# Mutating a minibinder against a bacterial four helix bundle protein

The target is a bacterial four helix bundle protein.

Target sequence: MQDIRGSGYQGSDKAKQEEKPVAGFEKLWVWQKAHQLMQEIHKFCITLPREEKFRIQDQIERSSSSVCDNIAEGYTTYYYNDKIKGFNIARKEAGETQNHIRKLSGKKYLGPKESQMWVECYEEIIRGINGYMRYVREKKGVER

Starting minibinder: MPHLTPEERAELERKLNPALRAARRVKRLEADPRSSPEAIRKAKEDYYEEQGVLFAFLEPHGVPLEPFIRRLAQ

Predicted starting complex, target first:
């Protein structure tokens, strides 16, 4: 009864992609979008020529991973000032990633349609992070 | 929706209403062929920021986002 157990759970790309959120930051919309973009960028970078491995590939994989890392850190840390620091770094790294995406397009590794979609997704993340920081500042200001 | 206190419901309205206004402004500008790309871009930036404030409030209270995403899209 292969239908009952084996291939339905092990061979499906759909089943492999359904990790369940556990950490609090995994429920954040901005983290989910940043994480998805990081995975897409990683998959794309596999297609780059070997000479880019320690150049644009290293740069964009570092910066896109750092967006995720710093959103998670900003959420997890306790003090409001530390949250703002983490979120601000995440915003900076998202902008840096947008710059790297445009370099990929400029070098003709990435088509203009895909470049535009990724840059717009990071713009949403940047503005969402601005909203999160504004909320945190409002809570800090109320707690004088 | 989870059971919010009266103060939390008031805070929700204070964050929801600006997000709704920003979303409606984007739709108006997008529907008007005379809108400049700059005006639309600015309106979208404002909307994403207000949405971020709303979601920053909702997520710690365990409120599902999907109904609000749907409402903002209308």
């Amino acid at each position: 009864m292969q239908d009952i157990r084996g291939s339905g759970y092990q061979g499906s790309d759909k089943a492999k992609q359904e990790e369940k959120p556990v950490a609090g930051f995994e429920k954040l919309w901005v983290w989910q979008k940043a994480h998805q973009l990081m995975q897409e960028i990683h998959k794309f970078c596999i297609t780059l020529p070997r000479e880019e491995k320690f150049r644009i590939q290293d740069q964009i994989e570092r910066s896109s991973s750092s967006v995720c890392d710093n959103i998670a850190e900003g959420y997890t840390t306790y003090y409001y000032n530390d949250k703002i620091k983490g979120f601000n770094i995440a915003r900076k790294e998202a902008g840096e990633t947008q710059n790297h995406i445009r370099k990929l397009s400029g070098k003709k590794y990435l088509g203009p349609k895909e470049s535009q979609m990724w840059v717009e997704c990071y713009e949403e993340i940047i503005r969402g992070i601005n909203g999160y920081m504004r909320y945190v500042r409002e809570k800090k200001g109320v707690e004088r | 929706m989870p059971h919010l206190t009266p103060e939390e419901r008031a805070e929700l309205e204070r964050k929801l209403n600006p997000a709704l206004r920003a979303a409606r402004r984007v739709k108006r500008l997008e529907a008007d062929p005379r809108s400049s790309p700059e005006a639309i871009r600015k309106a979208k930036e404002d909307y994403y920021e207000e949405q971020g404030v709303l979601f920053a409030f909702l997520e710690p209270h365990g409120v599902p986002l999907e109904p609000f995403i749907r409402r903002l899209a209308q």

All structures here are computed, so every effect on binding is a prediction rather than a measurement.

## 1. Q51R

Q51R, in the binder's second helix, is predicted to weaken binding. Glutamine only grazes the target's W29, while arginine rests against it. However, the binder moves: its F55 trades W29 for the target's L28, and its V53 and E59 lose contact with R134 and L28, respectively. The rearrangement seems to cost more than arginine adds, so the starting design remains the template.

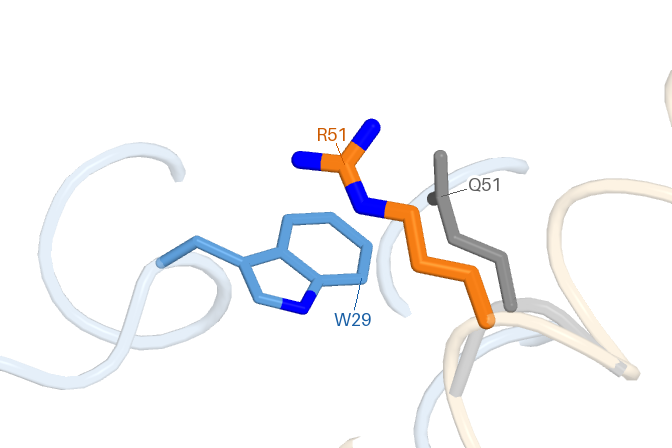
Q51R beside target W29, with the old side chain in gray, the new one in orange and target residues in blue. These views use one predicted model apiece and draw its polar contacts as dashes; a bond that most other predictions lack is treated as absent in the text.

## 2. E11W

This first-helix mutant scores below the template. E11 brushes the target's Y135 and K139. Tryptophan leans on Y135, but the binder shifts and its K15 loses contact with that same ring. The bulky residue may simply displace a useful neighbor.

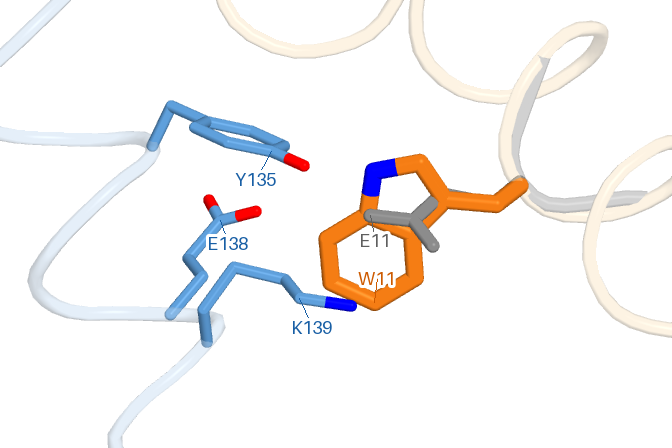
E11W near target Y135, E138 and K139, with the old binder laid onto the new pose.

## 3. V53S

V53S is predicted to destabilize the complex. Valine, on the second helix, sits against the target's G131 and R134. Serine keeps only G131, and the binder repositions. Glycine leaves room on a helix surface, which a branched, nonpolar side chain probably fills better than a small polar one.

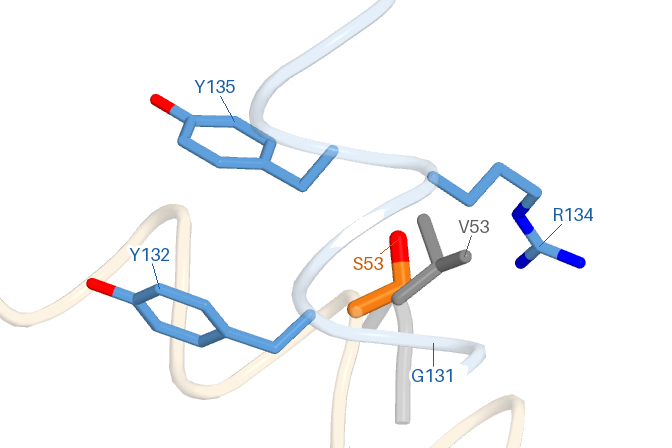
V53S with target G131, Y132, R134 and Y135.

## 4. E11D

Shortening the binder's E11 to aspartate is predicted to be deleterious. In place of light contacts with the target's Y135 and K139, the mutant has a negative charge near the target's E138. Repulsion between the acids is a plausible cause.

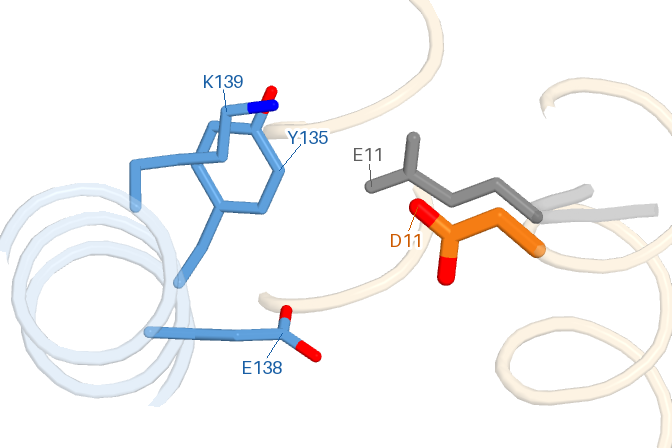
E11D alongside target Y135, E138 and K139.

## 5. E49W

E49W scores far below the template. The second-helix glutamate touches the target's N130 and forms a salt bridge with R134. With tryptophan, no reliable binding arrangement emerges, so there are no new contacts to read. Lost charge, added bulk or both could be responsible.

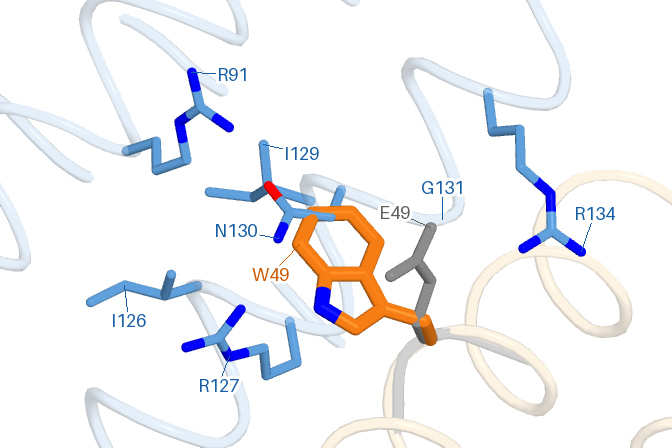
E49W laid onto the earlier design's pose, near target R127, N130, G131 and R134.

## 6. A56G

The prediction for A56G is weaker binding. Alanine's methyl group nestles against the target's Y132 and Y135, which glycine hardly reaches. The binder resettles, with its F55 gaining the target's L28 while its V53 leaves R134 and its E59 leaves L28. Removing the methyl likely loosens the fit, and glycine may also make the helix less stable.

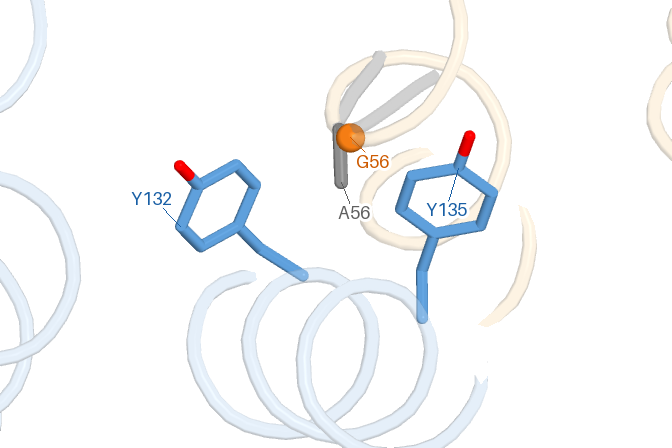
A56G by target Y132 and Y135, with the old binder laid onto the new pose.

## 7. E59D

E59D is predicted to be roughly neutral. Glutamate touches the target's L28 and hydrogen bonds to Y132 and the backbone of W29. The shorter aspartate instead touches and hydrogen bonds to the target's Y75, in a shifted pose that brings the binder's Y48 against W29. One set of contacts apparently compensates for the other, and the template keeps E59.

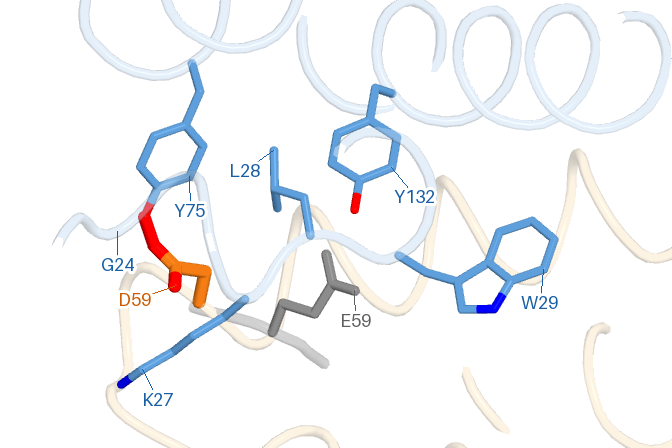
E59D among target K27, L28, W29, Y75 and Y132.

## 8. L12F and Y48Q

Together, L12F and Y48Q are predicted to weaken binding severely. L12, on the binder's first helix, has no consistent target contact. Y48, on the second, lies against the target's E124 and R127 and hydrogen bonds to E124. The mutant cannot be placed with confidence. Losing tyrosine is the likelier cause, though this pair cannot establish that.

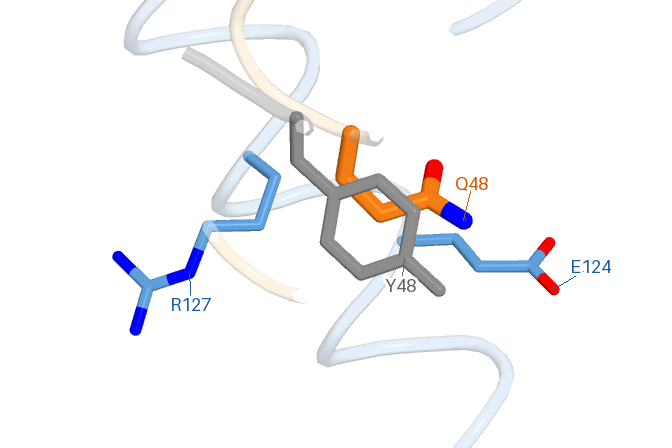
The Y48Q mutation with target E124 and R127.

## 9. Y48Q

Y48Q alone also scores far below the template, again without a dependable pose. It is therefore enough to cause a large drop without L12F. Glutamine can hydrogen bond, but it lacks the broad ring that tyrosine lays against the target's E124 and R127, suggesting that this surface matters.

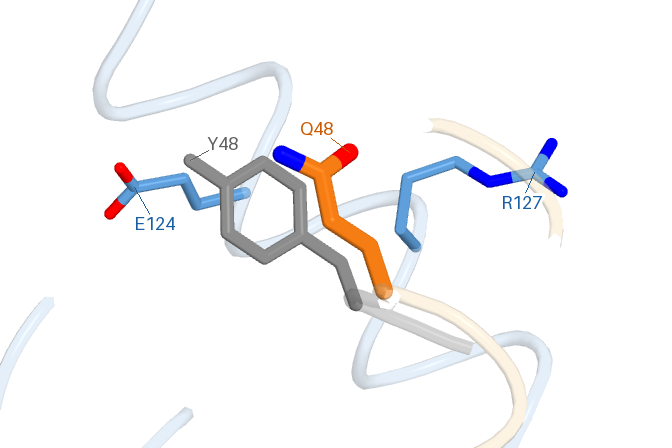
Y48Q next to target E124 and R127.

## 10. Y48W and Q51R

Combining Y48W with Q51R is predicted to stabilize the complex. Tryptophan gives up tyrosine's hydrogen bond but covers the target's E123 as well as E124 and R127. Arginine rests against the target's W29 and now forms a salt bridge with E124. Elsewhere, the binder's E49 gains R127, and its F55 replaces E59 against the target's L28.

Q51R alone was predicted to be deleterious, so context matters: perhaps replacing tyrosine frees E124 to pair with arginine. Y48W is not tested alone, so the credit belongs to the pair. This mutant becomes the template.

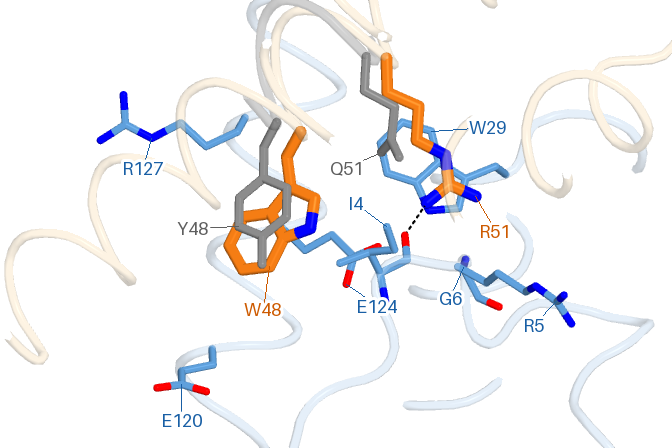
Y48W and Q51R with target residues including W29, E120, E124 and R127.

## 11. E50Q and F57R

This pair of second-helix mutations is predicted to be strongly deleterious. In the template, E50 forms a salt bridge with the target's R134, and F57 sits against Y135. The mutant removes both an acid and an aromatic ring, and its placement becomes uncertain. Either change could contribute.

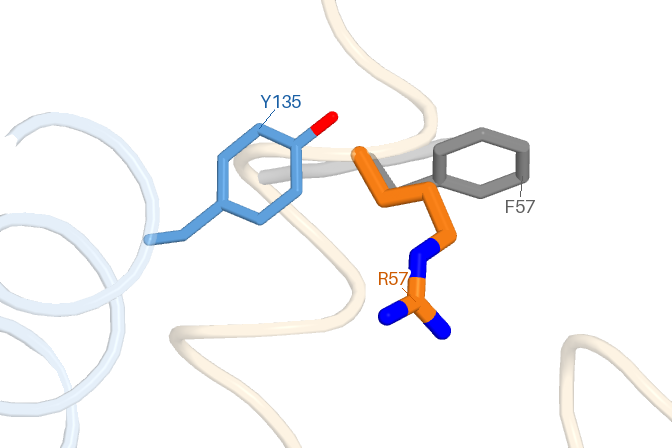
The F57R mutation beside target Y135.

## 12. E11D and E49Q

With E11D and E49Q, the design scores far below the template and has no trustworthy pose. The binder's E11 lies near the target's E138, while its E49 touches R127 and N130 and pairs with R134. Glutamine has a similar shape but no charge for that salt bridge. This makes E49Q a reasonable suspect, although E11D already lowered predicted binding in the starting design.

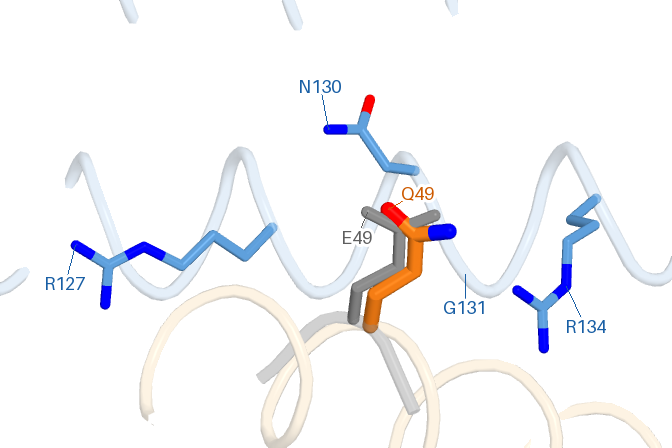
The E49Q mutation facing target R127, N130, G131 and R134.

## 13. H61R

H61R is predicted to strengthen binding. Histidine, late in the second helix, makes no lasting target contact, whereas the longer arginine hydrogen bonds to the target's Y135. The binder's E59 also leaves the target's Y75 to regain L28 and its hydrogen bond with Y132, while the binder's F55 lets go of L28. Arginine's reach and these adjustments may both help. H61R joins the template.

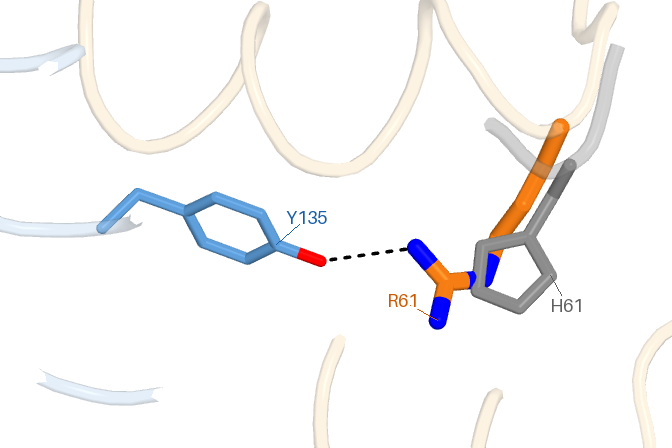
H61R with target Y135.

## 14. P60V

Next door, P60V is predicted to be beneficial. Proline has no regular partner on the target, but valine settles against Y135, adding nonpolar surface around a ring already contacted by the binder's K15, A56 and F57. Replacing proline may also suit the helix by restoring a backbone hydrogen bond donor. The template now carries V60.

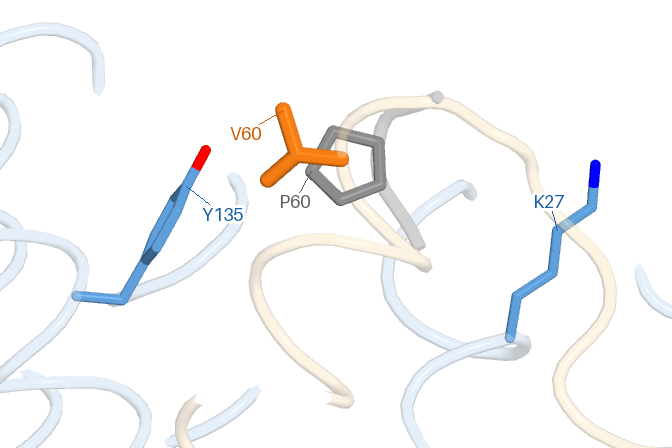
P60V near target K27 and Y135.

## 15. E50Q

On its own, E50Q is predicted to destabilize the complex. The salt bridge to the target's R134 disappears, and neutral glutamine finds no stable replacement contact, so the charge appears to matter. The drop is milder than with E50Q and F57R together, hinting that F57R contributed there, though the templates differ.

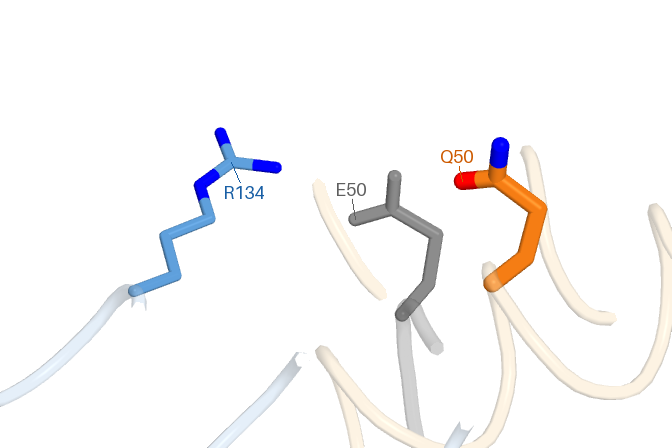
E50Q opposite target R134.

## 16. E49K

A large loss of binding is predicted for E49K. In this template, glutamate touches the target's N130 and forms salt bridges with both R127 and R134. Lysine would put a positive charge between those arginines, and no convincing pose is found. Tryptophan, lysine and glutamine (the last alongside E11D) all accompany large drops, pointing to a need for negative charge here.

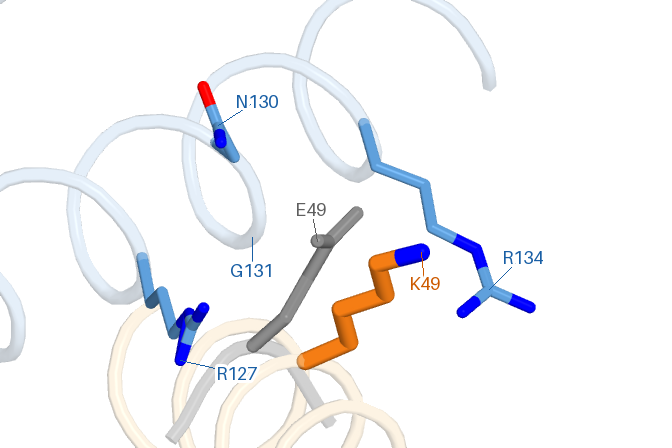
E49K with target R127, N130, G131 and R134.

## 17. V53S

Repeated on the current template, V53S again scores below it. Serine keeps the target's G131 but loses R134, and the binder's E49 also loses its close packing with R134. Valine may help hold that arginine where the binder's acids can meet it. The template keeps V53.

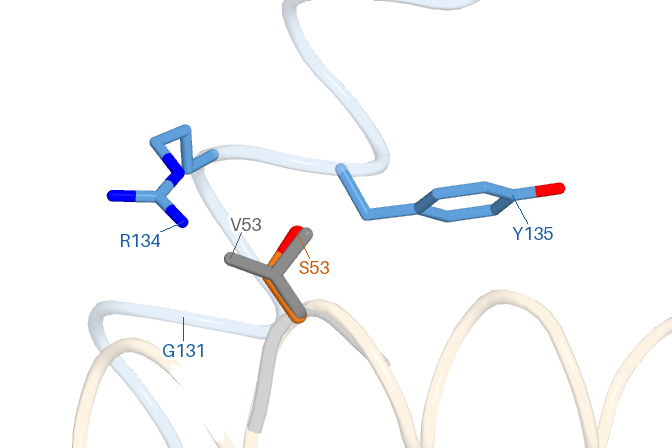
V53S beside target G131, R134 and Y135.

## The final design

The best design carries Y48W, Q51R, P60V and H61R. It scores far above the starting design, and its interface is predicted with confidence.

Final sequence: MPHLTPEERAELERKLNPALRAARRVKRLEADPRSSPEAIRKAKEDYWEERGVLFAFLEVRGVPLEPFIRRLAQ

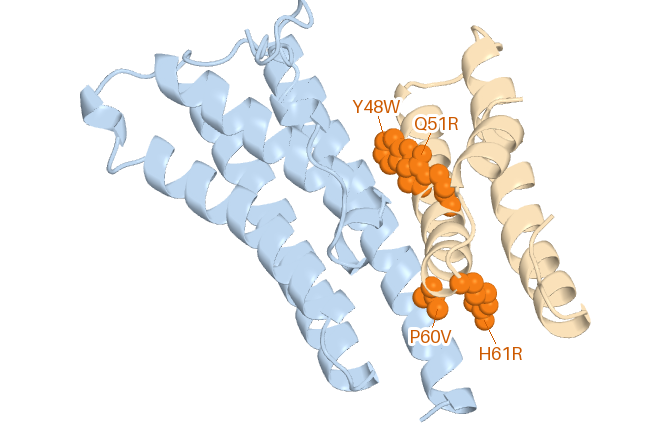
The final complex, with the target in pale blue, the binder in pale orange and side chains that differ from the start as orange spheres.

## What this target wants from a binder

The predictions favor an interface carried mainly by the binder's second helix. At position 48, they favor a large aromatic residue across the target's E124 and R127. The best combination found is tryptophan there with arginine at 51, which reaches the target's W29 and E124.

Binder positions 49 and 50 favor acids, facing the target's R134 and, for 49, R127 too. Nonpolar side chains suit the adjoining surface: valine at 53 over the target's G131, alanine at 56 against Y132 and Y135, and valine at 60 against Y135. Arginine at 61 adds a hydrogen bond to Y135. The binder's F57 and K15 also contact that ring, though neither is tested alone. Position 59 tolerates either glutamate or aspartate.

The predictions argue against removing the charge at 49 or 50, replacing the ring at 48 with glutamine, shrinking 53 or 56, putting tryptophan or aspartate at 11, and adding R51 while 48 remains tyrosine. A new contact is favored only if it is worth more than whatever it displaces.